Researcher: The target is a helix-turn-helix protein from Flavobacteriales, possibly a single domain of it: MAIKNDKKKLNKTNALINKHLCNFIADKFLRVTKNQEGKSISQNQYSDMVGLSSSTISKLKSLEGYNIPISTIYNICRHEKYSLKVLFKEFEDKYGVDIPE

The starting minibinder is: SKDVIKAYEQAIAQLEDLIKNADKEFKKIKDPEKLLKVLRKKIAQTSASSDDRKAILKVAKKSIKKGNMKDYKDKLKEVKKKYKALLKEELN

Predicted starting complex, target first:
């Protein structure tokens, strides 16, 4: 058994990355959903504004996360006027040591 | 900030609602797996942090196995007290 990617182990690592990233985004932006004026709005209203379904927002908040597409991350960051570079820097600072390999 | 204050206020209200309804949900939903699924969804949708929501869920699982919601309600009250303290600190 030489060095090889165990597909099962890689799938677990990917699930962990997705879980952490979804938890991070949800804690940062989705605890209280707001419009661009800073007023609290419903999750349905928020999802419409960012171009996502309400079920997608619920999956982001689900604690196990999901395989979040980069476009979903961008849609939220664009609405929140937040840099993707800063988001991923903060993500790596918080979770980088917890991700295998 | 006003964002953090709002999150604490919503979390406090949502935790209070979970406390009030815990025994009712336990009596209503007899299947432990179904009850856990319902509580997981309700807990996940609160404005509490993901760490706090995970901690509440862990106690919810244990409480369902024991057949008693006391520990779950106690954990919810503990977290609610935490957010009340955080809210007070933020308002100062």
């Amino acid at each position: 058994m030489a060095i090889k990617n165990d597909k099962k182990k890689l799938n677990k690592t990917n699930a962990l990355i997705n879980k952490h990233l979804c938890n991070f985004i949800a804690d940062k932006f989705l605890r209280v959903t707001k419009n661009q004026e800073g007023k609290s709005i419903s999750q349905n209203q928020y999802s419409d504004m960012v171009g996502l379904s309400s079920s997608t927002i619920s999956k982001l908040k689900s604690l196990e996360g999901y395989n979040i597409p980069i476009s979903t991350i961008y849609n939220i960051c664009r609405h929140e006027k937040y840099s993707l570079k800063v988001l991923f820097k903060e993500f790596e600072d918080k979770y980088g040591v917890d991700i295998p390999e | 900030s006003k964002d953090v204050i709002k999150a604490y206020e919503q979390a406090i209200a949502q935790l209070e609602d979970l406390i009030k309804n815990a025994d009712k949900e336990f009596k209503k939903i007899k299947d432990p797996e179904k009850l856990l699924k319902v509580l997981r969804k309700k807990i996940a949708q609160t404005s509490a942090s993901s760490d706090d929501r995970k901690a509440i869920l862990k106690v919810a699982k244990k409480s369902i196995k024991k057949g008693n919601m006391k520990d779950y309600k106690d954990k919810l009250k503990e977290v609610k007290k935490k957010y009340k303290a955080l809210l007070k600190e933020e308002l100062n």

How does it sit on the target?

Modeller: Every structure and binding outcome here comes from computation, not measurement. On the binder's first helix, D3 forms a salt bridge with target K34, and K6 rests against target V32. A44, on the second helix, meets target L63. In the following loop, S47 lies against target R31 and hydrogen-bonds with it.

On the third helix, S50 touches target N23 and hydrogen-bonds to target D27. Binder R53 pairs with that same aspartate, bonds to the backbone of target K61 and leans on target L63. Binder K54 hydrogen-bonds to target N23, touches L63 and lies near target K19.

Researcher: Call the best design so far the parent. Would I regret ordering S to R at binder position 49?

Modeller: Probably; predicted binding gets worse. The loop serine only grazes target D27 and R31, and with arginine there is no reliable bound arrangement. A positive charge beside target R31 may be repelled. The starting design remains the parent.

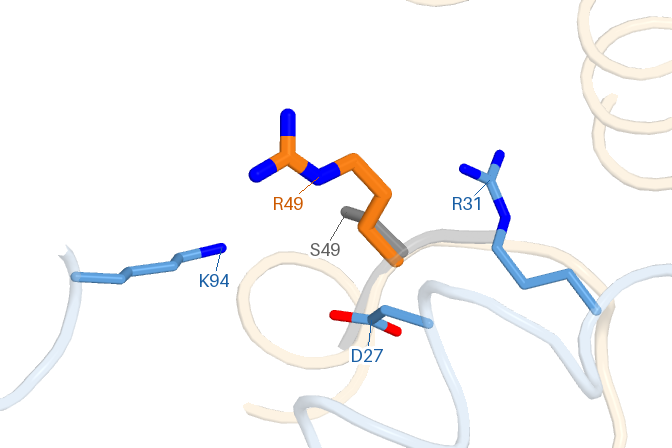
S to R at position 49 with target D27, R31 and K94, showing the old side chain in gray, the new in orange and target residues in blue. Throughout, dashed lines are the polar contacts of just the one model drawn; the description keeps to bonds found in a majority of the models.

Researcher: Do A to N at position 44 and Q to D at position 45 undermine what the parent does well?

Modeller: Yes, they undermine predicted binding, so neither is kept. In the parent's second helix, A44 contacts target L63, while Q45 skims target Q43, S58 and K61. The variant cannot be placed with confidence. Polar asparagine may suit the leucine poorly, but either edit could be responsible.

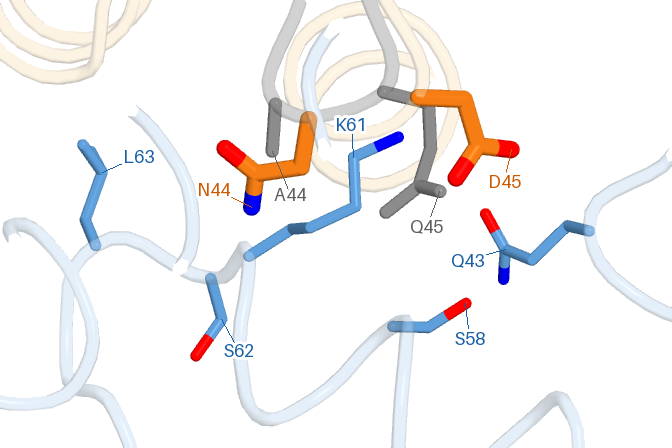
A to N at position 44 and Q to D at position 45, with target Q43, S58, K61, S62 and L63.

Researcher: Does binding survive K to Q at position 54 intact?

Modeller: Yes, and it is predicted to improve. Glutamine keeps this third-helix position against target L63, loses the hydrogen bond to target N23 and removes a positive charge near target K19. Relief from repulsion plausibly outweighs the lost bond. Q54 is carried forward.

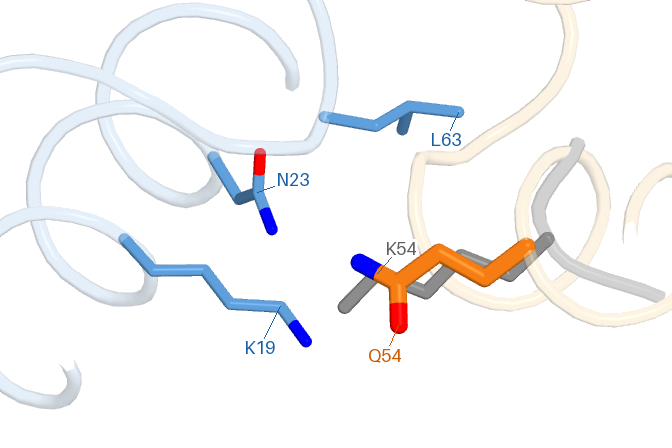
K to Q at position 54, with target K19, N23 and L63.

Researcher: What is the expected effect of S to E at position 49?

Modeller: Essentially no change in binding is expected. Glutamate makes a salt bridge with target R31, which serine hardly reached. The attraction may only repay the cost of drawing charged groups out of water. The parent keeps serine.

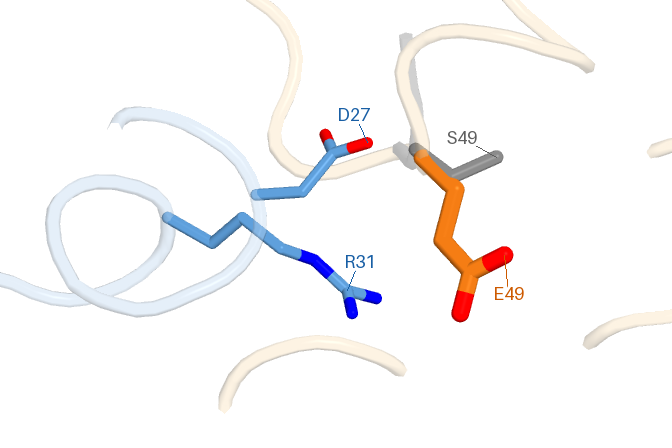
S to E at position 49, with target D27 and R31.

Researcher: Choose one label for A to Q at position 48: beneficial, detrimental or neutral.

Modeller: Detrimental, by a large predicted margin. This loop alanine has only marginal contact with target D27 and R31, yet glutamine leaves no credible complex. Those contacts don't explain the loss, though the loop may need a small residue here. Alanine stays.

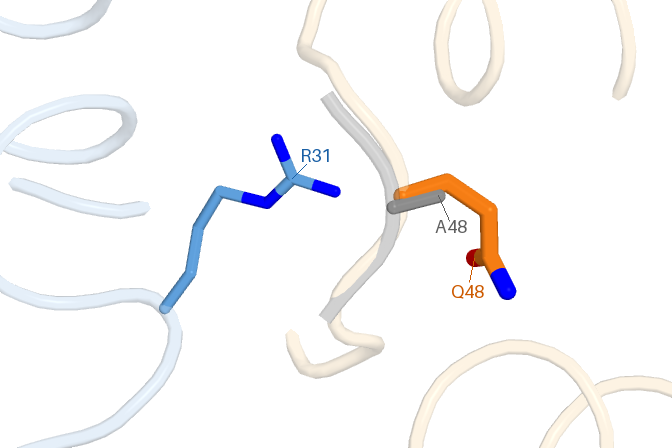
A to Q at position 48, with target R31.

Researcher: Would I regret ordering V to E at position 4 with S to L at position 49?

Modeller: No, modelled binding improves. On the first helix, valine had no consistent target contact, whereas glutamate forms a salt bridge with target R31. In the loop, leucine settles against target D27 and R31. Binder A7 also comes against that arginine, while binder S47 loses the hydrogen bond from its own backbone to it.

Surrounding the arginine with an opposite charge and nonpolar surface seems favorable, although this trial cannot divide the credit. Both edits enter the parent.

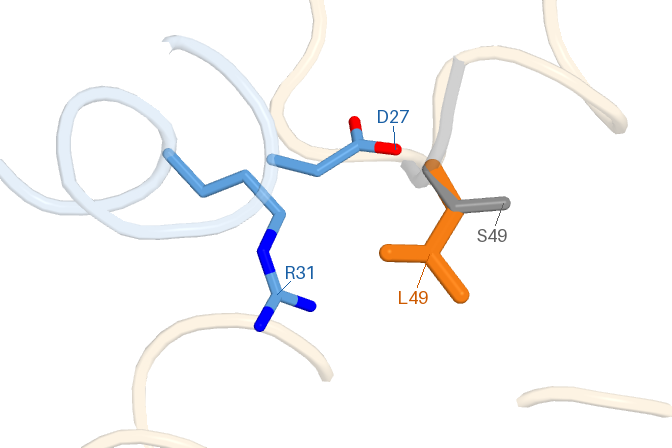
S to L at position 49, with target D27 and R31.

Researcher: Do Q to E at position 10 and Q to W at position 54 undermine the new parent?

Modeller: Yes, severely, according to the prediction. Binder Q10, on the first helix, was hydrogen-bonded to the backbone of target R31, and Q54 lay against target L63. No dependable pose remains. Glutamate cannot donate a hydrogen bond as glutamine can, and tryptophan may be too bulky, so either could matter. Both are dropped.

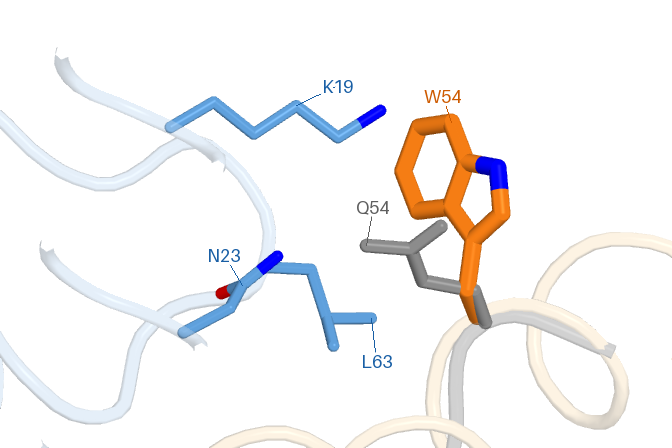
Q to W at position 54, with the variant laid onto the parent's pose beside target K19, N23 and L63.

Researcher: Does binding come through D to E at position 3 and R to S at position 53 intact?

Modeller: No, it is predicted to weaken greatly, and the binder's placement becomes uncertain. In the parent, D3 pairs with target K34, and R53 engages target D27, K61 and L63. Glutamate preserves the charge at position 3, while serine gives up both charge and reach at 53. That makes the arginine's loss the likelier cause, though it isn't isolated. The parent stands.

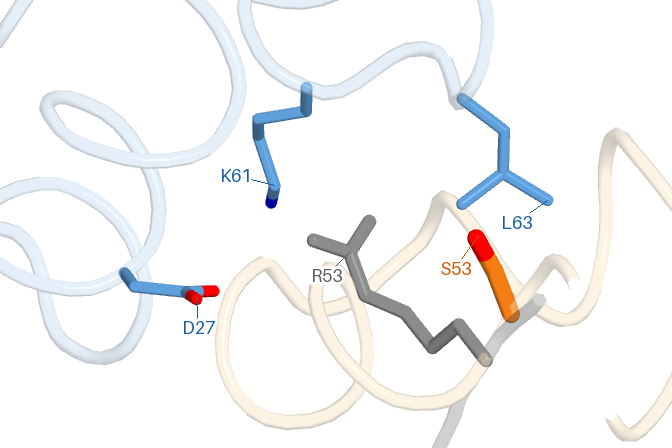
R to S at position 53, with the variant laid onto the parent's pose beside target D27, K61 and L63.

Researcher: Briefly, what should I expect from A to K at position 48?

Modeller: Expect much weaker binding. Alanine's faint contact with target D27 and R31 gives way to no trustworthy pose. Lysine could repel the arginine, but neutral glutamine also fared badly, so size or loop shape is the more consistent explanation. The edit is left out.

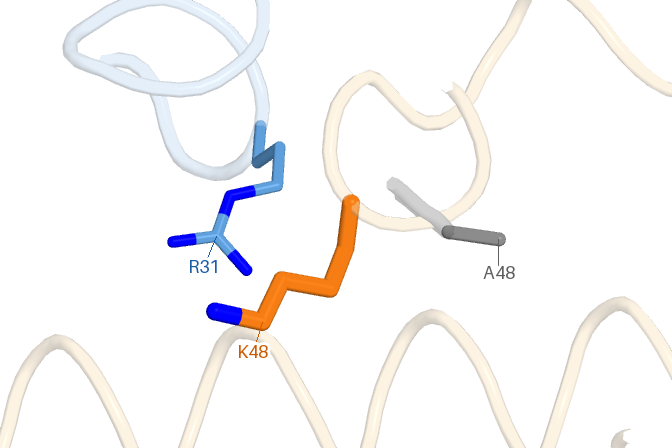
A to K at position 48, with the variant laid onto the parent's pose beside target R31.

Researcher: Is Q to F at position 10 beneficial, detrimental or neutral?

Modeller: Beneficial, in the prediction. The binder trades a hydrogen bond to the backbone of target R31 for a ring resting on target V32. Covering that nonpolar valine is probably worth more than a bond that water can replace. F10 joins the parent.

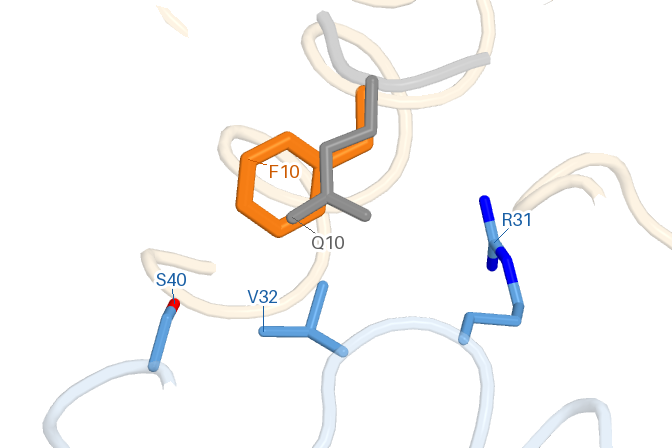
Q to F at position 10, with target R31, V32 and S40.

Researcher: Are F to L at position 10 and L to T at position 57 a pair I'd regret ordering?

Modeller: Probably; computed binding gets far worse. Binder F10 covered target V32, and L57, on the third helix, met target L63. The variant has no convincing bound position. Both replacements are smaller and threonine is more polar, so both nonpolar contacts may suffer, in unknown proportions. Neither edit is retained.

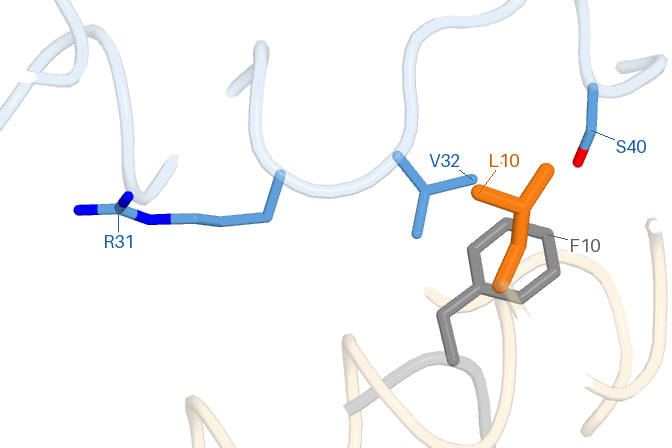
F to L at position 10, with target R31, V32 and S40.

Researcher: Do A to E at position 7 and Q to L at position 45 undercut the parent's strengths?

Modeller: Yes, predicted binding drops sharply. In the parent, A7 sits against target R31, and the backbone of Q45 hydrogen-bonds to target K61. With both edits, no reliable complex emerges. Glutamate may not fit alanine's space despite its complementary charge, or leucine may suit its polar surroundings poorly. The parent is unchanged.

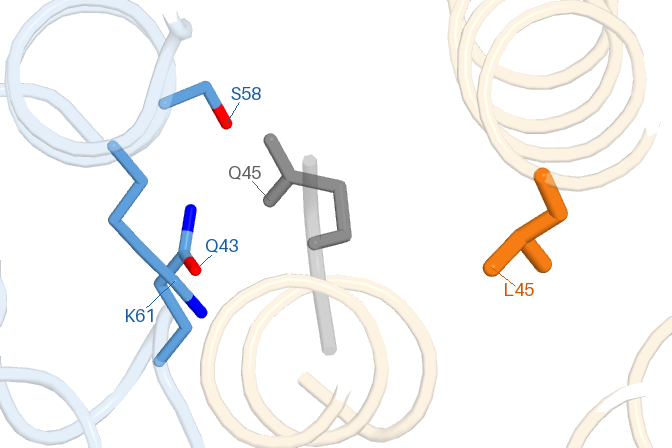
Q to L at position 45, with the variant laid onto the parent's pose beside target Q43, S58 and K61.

Researcher: Does binding survive L to F at position 49?

Modeller: Yes, and the prediction improves. Both side chains lie against target D27 and R31, so the partners alone don't explain the gain. A flat aromatic ring may cover them better and interact favorably with arginine's positive charge. F49 is carried forward.

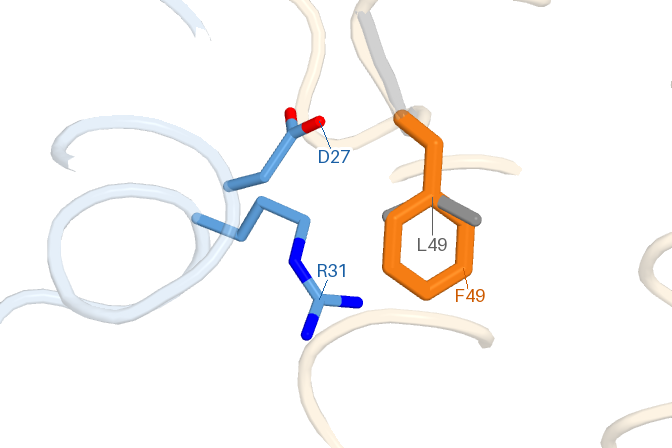
L to F at position 49, with target D27 and R31.

Researcher: What effect is expected from A to L at position 7?

Modeller: It is expected to diminish binding greatly. Leucine still touches target R31, but the surrounding interface shifts. Binder E4 loses its salt bridge to that arginine, and binder K6 and F10 both leave target V32. Binder D3 gains contact with target V32 and a hydrogen bond to target S40, and binder D51 pairs with target K94, apparently without compensating. The larger side chain probably wedges the first helix out of position. Alanine is kept.

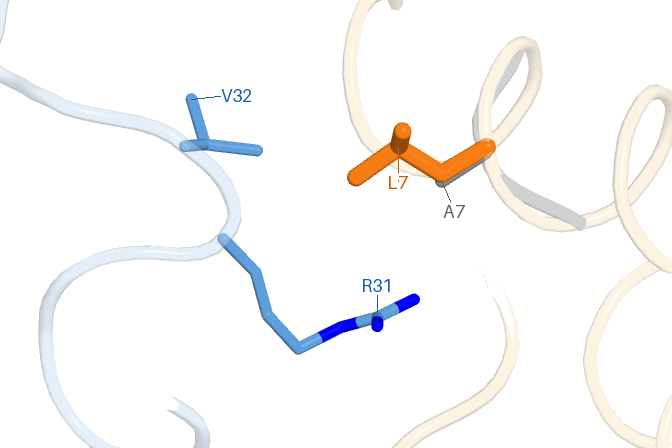
A to L at position 7, with the old binder laid onto the new pose beside target R31 and V32.

Researcher: Which label fits E to F at position 4: beneficial, detrimental or neutral?

Modeller: Strongly detrimental, as modelled. The salt bridge to target R31 becomes a glancing contact, and binder Q45 loses its contact with target S58. From this position, the arginine seems to need a charged partner, whereas a ring serves well from position 49. E4 stays.

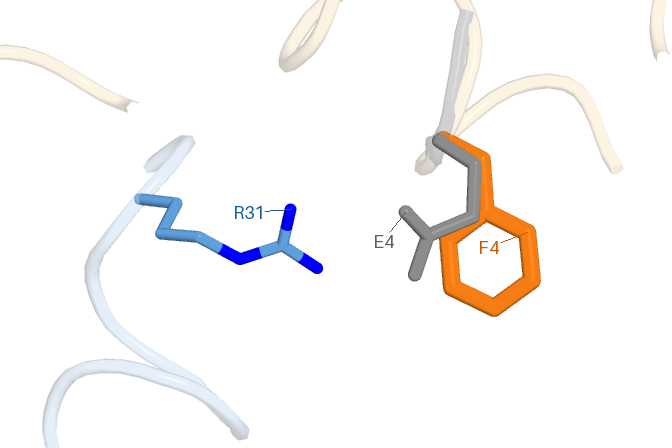
E to F at position 4, with target R31.

Researcher: Would I regret ordering S to G at position 50?

Modeller: Probably; predicted binding is much worse. Glycine keeps the backbone hydrogen bond to target D27 but loses serine's side-chain bond to it and the contact with target N23. Binder Q45 and R53 also stop resting on target S58 and L63, respectively, although binder Q54 gains a bond to the backbone of L63. The hydroxyl likely helps position the third helix, which flexible glycine may also loosen. Serine remains.

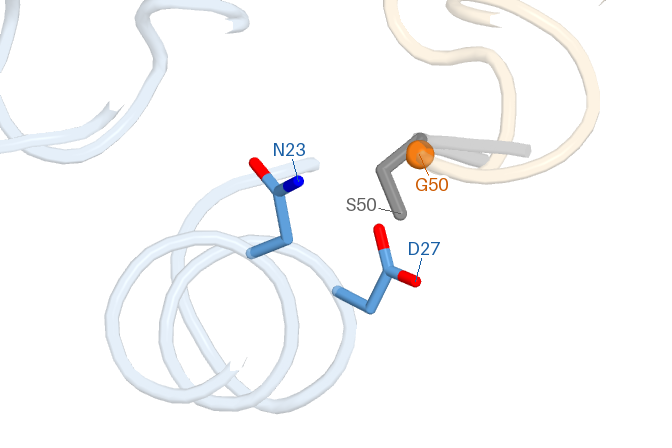
S to G at position 50, with target N23 and D27.

Researcher: Does A to Y at position 48 undermine what the parent does well?

Modeller: Yes, the predicted loss is large. Alanine just brushed target D27 and R31, and tyrosine yields no well-defined complex. Amide, charged and aromatic replacements all fare badly here, suggesting that the loop cannot accommodate their bulk. The edit is discarded.

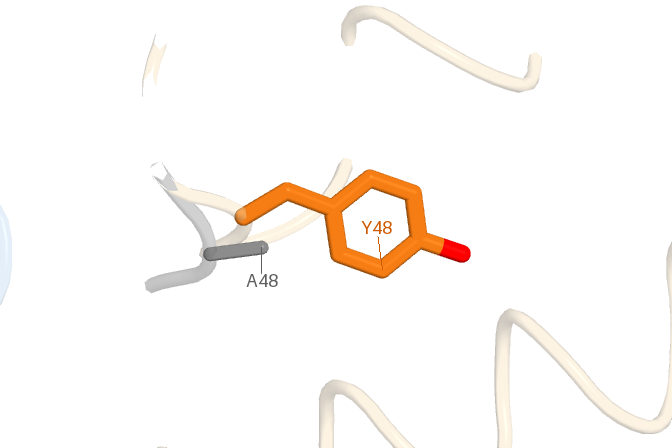
A to Y at position 48, with no target residue close enough to be drawn.

Researcher: Does binding survive S to Y at position 47 with F to H at position 49 intact?

Modeller: No, computed binding weakens greatly, and the pose is uncertain. Binder S47 nestled against target R31 and bonded to its backbone, while F49 covered target D27 and R31. Tyrosine may be too long to reproduce serine's bond, and histidine offers a smaller, more polar ring. Their effects can't be separated, and neither is kept.

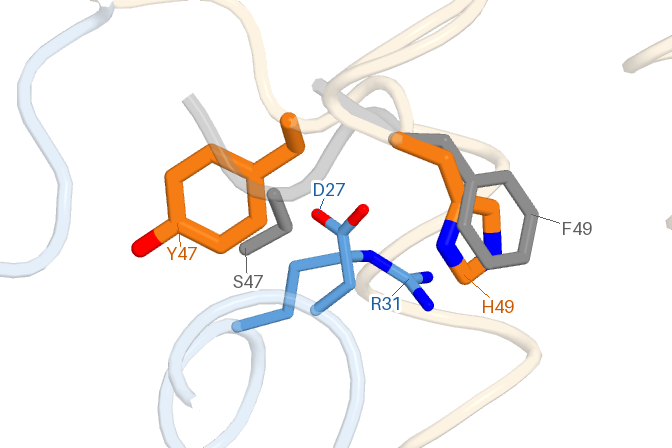
S to Y at position 47 and F to H at position 49, with target D27 and R31.

Researcher: Which design comes out best overall?

Modeller: The current parent, whose predicted binding is far better than the start's: SKDEIKAYEFAIAQLEDLIKNADKEFKKIKDPEKLLKVLRKKIAQTSAFSDDRQAILKVAKKSIKKGNMKDYKDKLKEVKKKYKALLKEELN

It carries V to E at position 4, Q to F at position 10, S to F at position 49 and K to Q at position 54. Its interface is modelled with confidence.

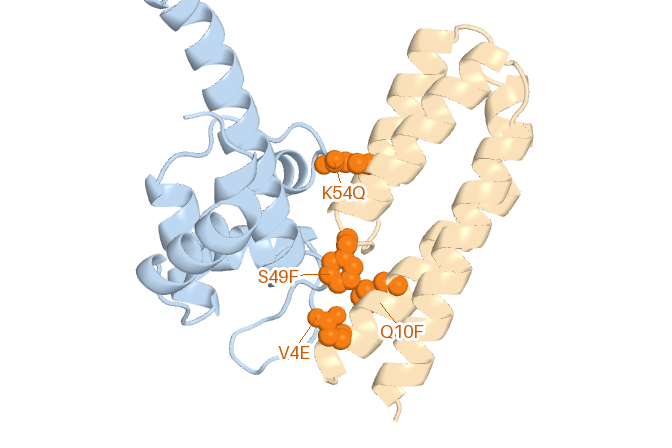
The whole final complex, with the target in pale blue, the binder in pale orange and side chains that differ from the start as orange spheres.

Researcher: What does this target want from a binder?

Modeller: The predictions favor surrounding target R31 with an acidic side chain at binder position 4, a small alanine at 7 and phenylalanine at 49. They also favor phenylalanine at 10 over target V32, serine at 50 bonding to target D27, and neutral glutamine at 54 beside target L63.

Binder S47 bonds to target R31, R53 links target D27, K61 and L63, and A44 and Q45 meet the target stretch from S58 to L63. These look worth preserving, though they were only changed in paired edits. Salt bridges from binder D3 to target K34 and binder R40 to target E64 add to the modelled interface.

The predictions argue against positive charge at binder positions 49 and 54, larger side chains at 7 and 48, a ring replacing the acid at 4, and glycine at 50.